Biochemist: The target is the bacterial copper chaperone PCu(A)C. Its sequence: MLILFWLKNESKTSNFKISLLKKLLIIFFFISCSKKEGIEITNAYGRIGIKGGTSAVFMKIRNYGQIDTLYEVHCDCSEISEIHQTFKEGDKLGMKKVDFIEIKDNFELKPLSYHIMLINLKKDLNENDTIKIELKFKKNGEKLIKIPIKRL

The starting 89-residue minibinder: ELKIPDIDTVKPGDYTFKVRNDVLYVKKGGKEYGQAIQPEDIKEENGEVYFLVPLPQSDGTFDIVQVKVPDDVKEALRELRKEVAKELQ

In silico complex, binder last:
Amino acid sequence: MLILFWLKNESKTSNFKISLLKKLLIIFFFISCSKKEGIEITNAYGRIGIKGGTSAVFMKIRNYGQIDTLYEVHCDCSEISEIHQTFKEGDKLGMKKVDFIEIKDNFELKPLSYHIMLINLKKDLNENDTIKIELKFKKNGEKLIKIPIKRL
Amino acid sequence: ELKIPDIDTVKPGDYTFKVRNDVLYVKKGGKEYGQAIQPEDIKEENGEVYFLVPLPQSDGTFDIVQVKVPDDVKEALRELRKEVAKELQ
């Protein structure tokens, strides 16, 4: 009588340990599968602009993976799209094209720093318009994002 | 409403500028360049207010010209900057 009850409890305990191990394996699998990877772009927006003029695009870029390189940008909204850096030469400020940006962990495109320049706009960009920006990364490939035009 | 005040033609140096309907027109060396401007293009330094304006150069770079704002519109532009800060909350 007692030995049969004890064996039933051991069998229950053994099945509980096996079920718990399976649950832990499933949780571990989901954690691995849901791990954030690659490039995340947040707070992206463009400036208002007039046809034939310029606009700029700003954003926060987060890299969850290995160091990557942003090497090309494109928008159908302009004739030319370039990565620019603000520089200072004596008392003068300027902007120049740069060939690429290294993205280690986080990189911010912001005014008076690195940004995307849209040159010779094909149309007016008005507040609350949306535009599509293509970003080319060496490792993460191409990212196409829709961004709002904002007046700040 | 977040609108840049219109500014009649002024000549603060070797260039002229005016503002109409949020577009800054800069004339330098006989050429006129139009740029849409926004409150973020406004810089205050040592009691003066400036527009920061990128002008394209023939070598493919841009010069950022600091266009000094006339005294009679400085307070209007300071108020505009305050309104922008409130909207970014």

Where is the site?

Structural biologist: It spans target strands carrying Arg47, Met95 and Met117, the loop around Ile50, and the terminal Arg151 and Leu152. All structures and binding outcomes here are computed, not measured.

Biochemist: Does the binder swap G34K make binding tighter or looser?

Structural biologist: Much tighter, by prediction. Gly34, on the binder's third strand, only grazes target Ile50, whereas lysine rests against it, plausibly through its long hydrocarbon stem. Binder Glu40 loses its salt bridge to target Arg47. This mutant becomes the parent sequence.

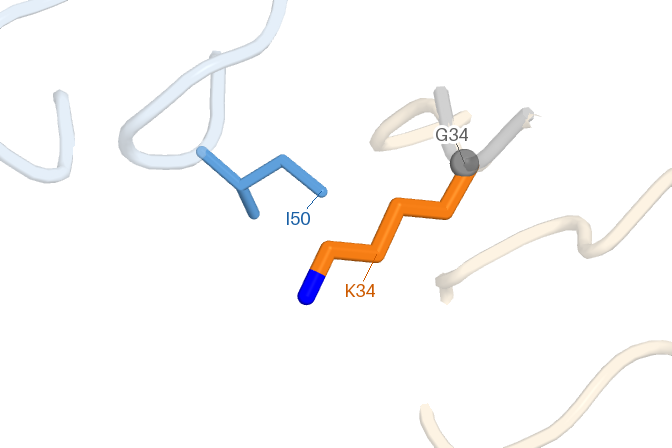
G34K beside Ile50, with the old side chain gray, the new one orange and target residues blue. Here and below, any dashes link polar atoms that lie close in one sampled model; some don't hold up in repeat predictions, and the text doesn't count them.

Biochemist: Should D41E bind worse than that parent?

Structural biologist: Yes, far worse in the model. Binder loop residue Asp41 pairs with target Arg47, but glutamate finds no steady partner. Binder Glu40 picks up the salt bridge, while Ala36 loses its backbone hydrogen bond to that arginine. Reach seems to matter as well as charge.

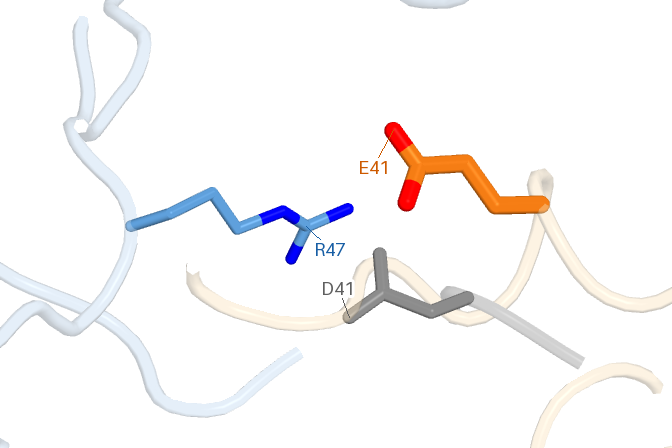
D41E with target Arg47.

Biochemist: Would A36L impair recognition?

Structural biologist: Severely, the prediction says. Binder Ala36, in strand three, nestles against target Ile48 and Gly49. Leucine touches Ile48 and Ile50 instead and loses the Arg47 bond, while two binder links to target Arg151 break. It is probably too bulky to sit as close.

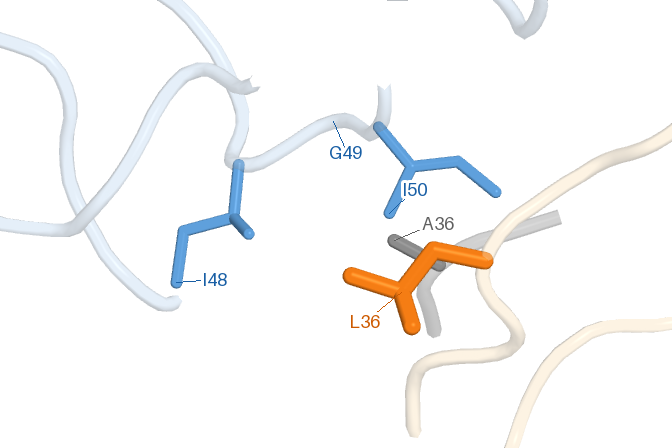
A36L with target Ile48, Gly49 and Ile50.

Biochemist: Suppose P39I and the parent bind about equally. True?

Structural biologist: False; it is predicted to bind far worse. Binder Pro39 lies against target Arg151 and Leu152. Isoleucine adds a backbone bond to Leu152 but leaves Arg151, and neighboring Gln38 lets go of Leu152. Proline's ring may hold this binder loop in shape.

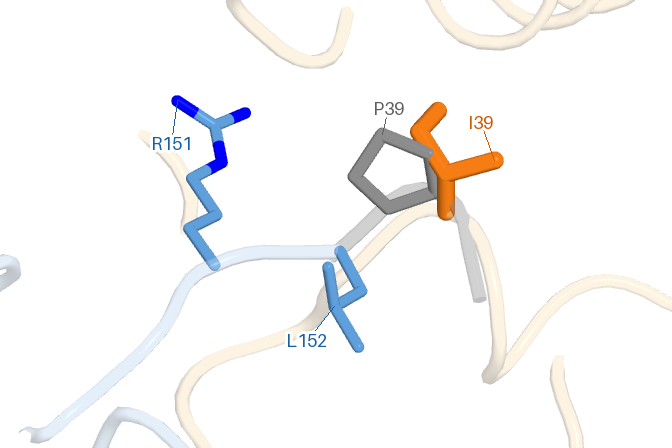
P39I with target Arg151 and Leu152.

Biochemist: Is K34S tighter or looser?

Structural biologist: Much looser, as modelled. Serine still touches target Ile50 and adds a backbone bond to Thr54, while binder Pro54 loses target Met117. Merely touching Ile50 apparently isn't enough.

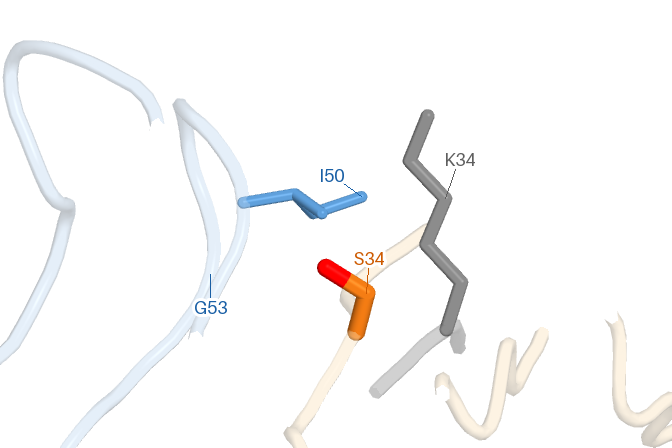
K34S with target Ile50 and Gly53.

Biochemist: Should we expect weaker binding from I4W?

Structural biologist: Yes, far weaker in the prediction. Either side chain at this binder loop position only brushes target Arg151, but binder Leu2 loses its backbone bond to that arginine, and Gln38 its packing against target Leu152. The large ring may disturb its neighbors.

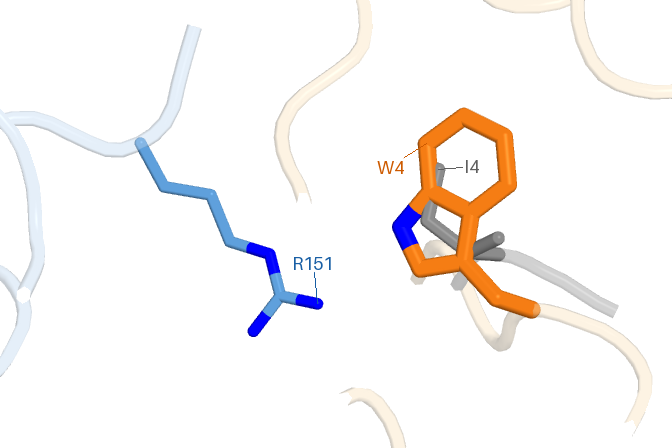
I4W near target Arg151.

Biochemist: Say F62S impairs recognition. Is that true?

Structural biologist: True; predicted recognition falls sharply. Binder Phe62, in strand six, covers target Thr54, His84, Met95, Met117 and Ile119, and pairs its backbone with Met95. With serine, the binder cannot be placed reliably. A small polar group presumably cannot cover this largely hydrophobic patch.

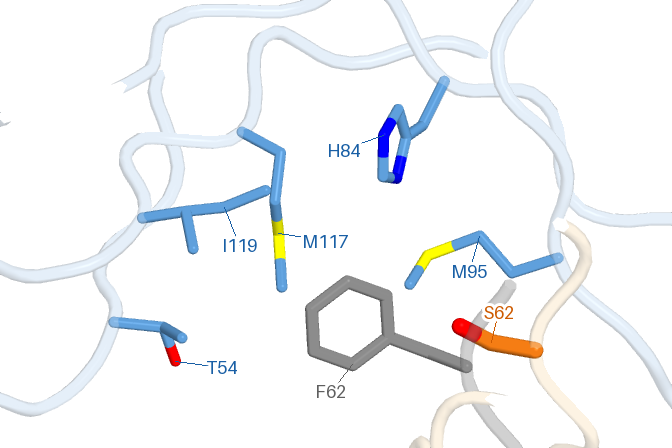
F62S with target Thr54, His84, Met95, Met117 and Ile119.

Biochemist: Does Q35V bind about as well as the parent?

Structural biologist: No, it is predicted to bind better. Binder Gln35 hydrogen-bonds to target Thr54; valine gives that up and only skims Ile50. Binder Gln38 also loses a bond to target Leu152. The contacts don't explain the gain, though valine's preference for strands could steady strand three. The parent sequence is now G34K+Q35V.

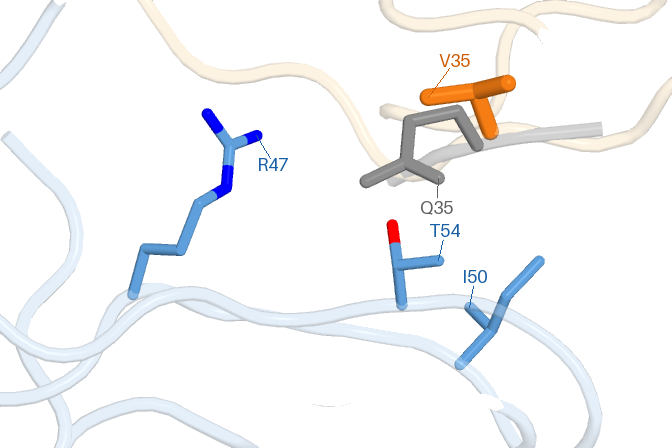
Q35V with target Arg47, Ile50 and Thr54.

Biochemist: Does F62W tighten or loosen binding?

Structural biologist: Neither; predicted binding is about the same. Tryptophan covers the same target residues as phenylalanine and keeps the backbone pairing with Met95, so either aromatic ring seems to serve. The parent keeps Phe62.

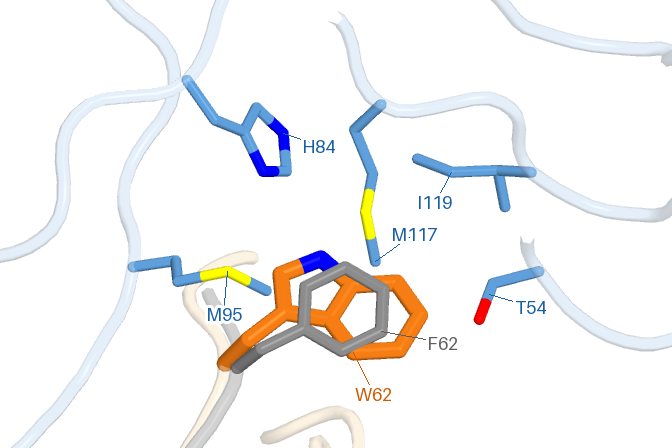
F62W with target Thr54, His84, Met95, Met117 and Ile119.

Biochemist: Should P39S bind worse?

Structural biologist: Yes, much worse by computation. Serine trades proline's packing against target Arg151 and Leu152 for hydrogen bonds to the Leu152 backbone. Binder Glu40 loses its own bond there, and Lys34 leaves target Ile50. As with isoleucine, losing the rigid ring may be the cost.

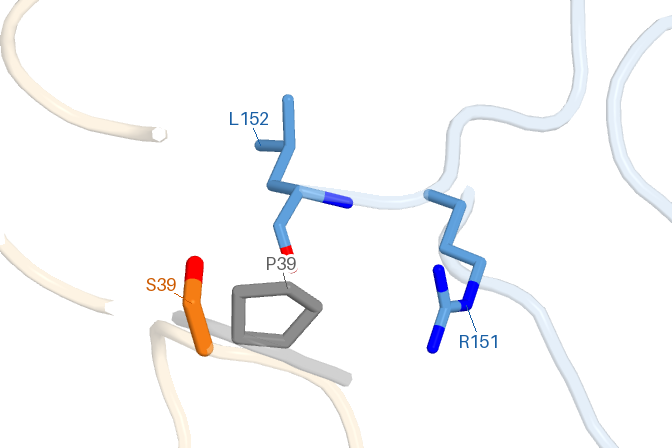
P39S with target Arg151 and Leu152.

Biochemist: Would recognition suffer with E1Q?

Structural biologist: No, predicted recognition stays steady. Neither glutamate nor glutamine at the binder's first position holds a lasting target contact, so that charge appears unimportant. The swap isn't retained.

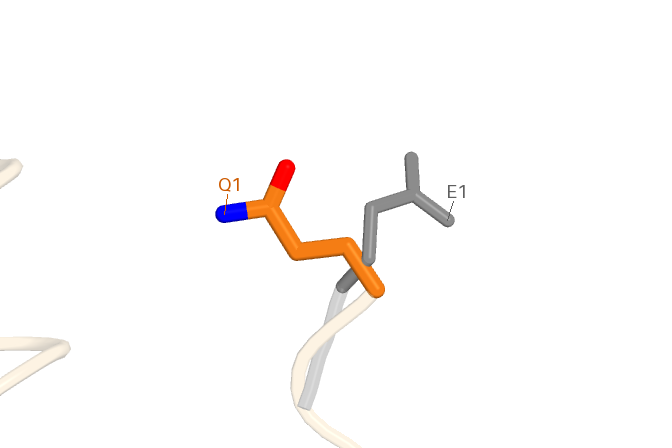
E1Q, with no target residue near enough to draw.

Biochemist: Are E40D and the parent about equal?

Structural biologist: Yes, by prediction. Like glutamate, aspartate in this binder loop rests against target Leu152 and bonds to it backbone to backbone, which needn't depend on side-chain length. Binder Gln38 regains its bond to that leucine, without evident benefit. Glu40 stays.

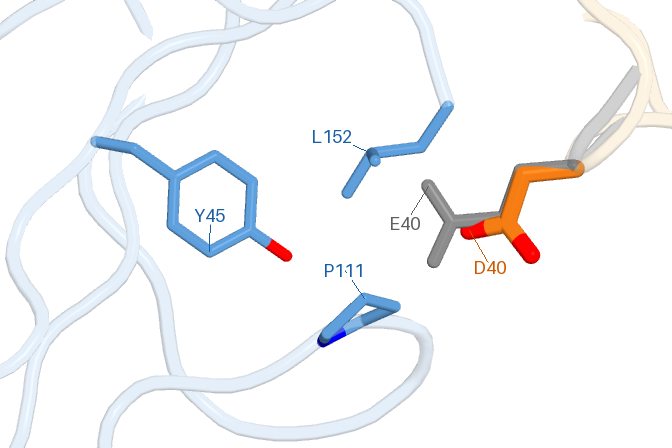
E40D with target Tyr45, Pro111 and Leu152.

Biochemist: Which way does K34Y move binding?

Structural biologist: Toward much looser, in the model. Tyrosine still meets target Ile50, but binder Ala36 loses its bond to target Arg47, and binder Gln38 and Pro39 come off Arg151. Lysine's combination of length, flexibility and charge may be what glycine, serine and tyrosine all lack.

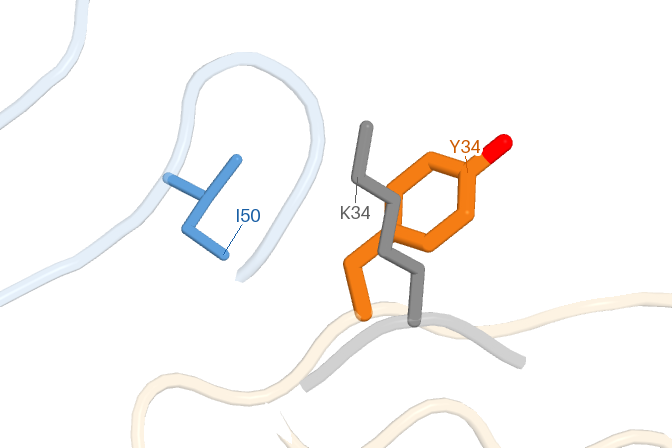
K34Y with target Ile50.

Biochemist: Is I37R likely to bind worse?

Structural biologist: Yes, it is predicted to be far worse. Binder loop residue Ile37 lightly touches target Arg47 and Ile48. Arginine presses against Ile48, and the binder shifts: its helix gains contacts with target Tyr45 and Leu152, but Ala36 loses its hold on target Arg47, Ile48 and Gly49. Added positive charge near target arginines might contribute.

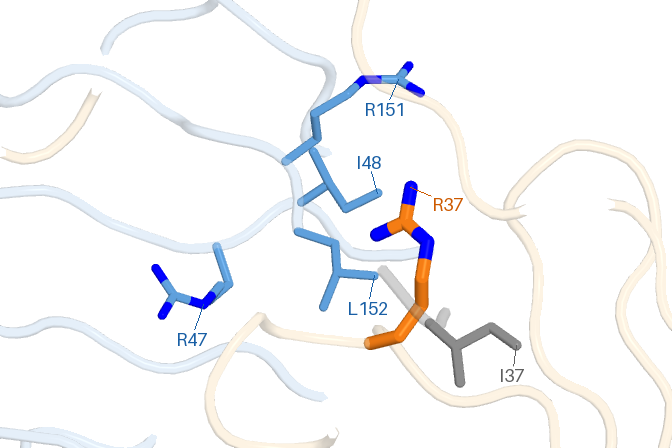
I37R with target Arg47, Ile48, Arg151 and Leu152.

Biochemist: Is it true that E40Y would impair recognition?

Structural biologist: True, and greatly, as predicted. Tyrosine reaches target Arg47, Phe58 and Pro111 as well as Leu152, but the backbone bond to Leu152 disappears, and binder Ala36 leaves target Gly49. Since aspartate is tolerated, bulk or lost negative charge could be responsible.

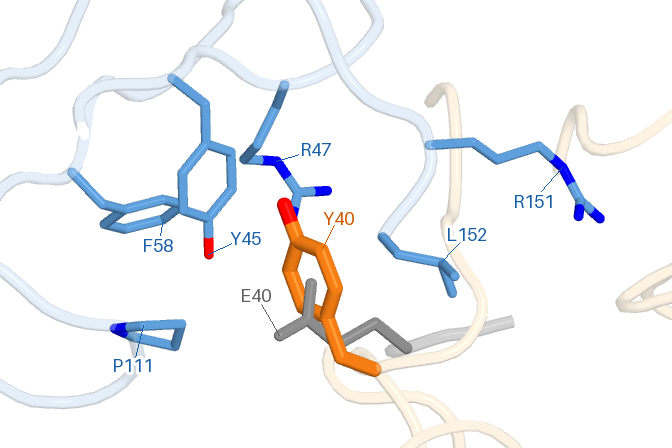
E40Y with target Tyr45, Arg47, Phe58, Pro111, Arg151 and Leu152.

Biochemist: Does I64T roughly match the parent?

Structural biologist: No, its predicted binding is far worse. Binder Ile64, in strand six, lies across target Leu93, Gly94 and Met95. Threonine keeps the backbone pairing and contact with Leu93 but loses the other two, suggesting that hydrophobic coverage matters alongside strand pairing.

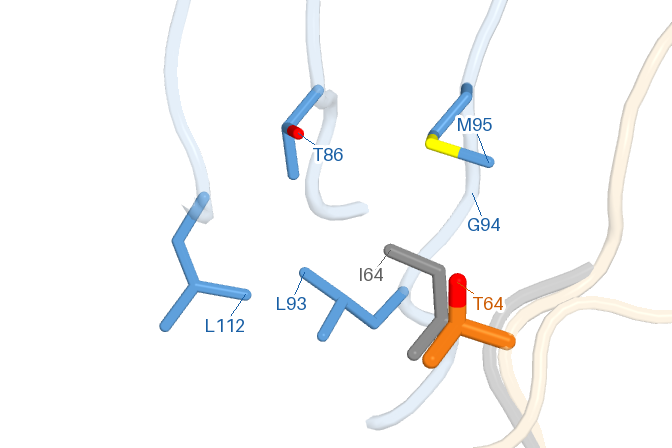
I64T with target Thr86, Leu93, Gly94, Met95 and Leu112.

Biochemist: Which design comes out best?

Structural biologist: G34K+Q35V, predicted to bind far better than the start, with a confidently modelled interface. Its sequence: ELKIPDIDTVKPGDYTFKVRNDVLYVKKGGKEYKVAIQPEDIKEENGEVYFLVPLPQSDGTFDIVQVKVPDDVKEALRELRKEVAKELQ

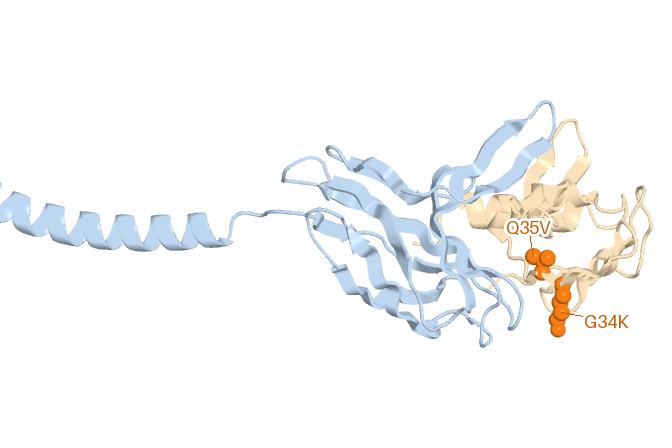
The final complex, with the target pale blue, the binder pale orange and the changed side chains as orange spheres.

Biochemist: So what does this target want from a binder?

Structural biologist: The predictions favor a strand paired with target Leu93 and Met95, carrying an aromatic ring at binder position 62 and hydrophobic isoleucine at 64. Along the target's Ile50 loop, they favor binder Lys34, Val35 and a small Ala36. In the following binder loop, they favor Ile37, rigid Pro39 against target Arg151 and Leu152, either acidic residue at 40, and the short Asp41 for target Arg47.

They disfavor small polar residues at binder positions 34, 39, 62 and 64, extra bulk at 4, 36 and 40, tyrosine at 34, arginine at 37 and a longer acid at 41. New contacts are a poor guide when they displace those already seating the binder.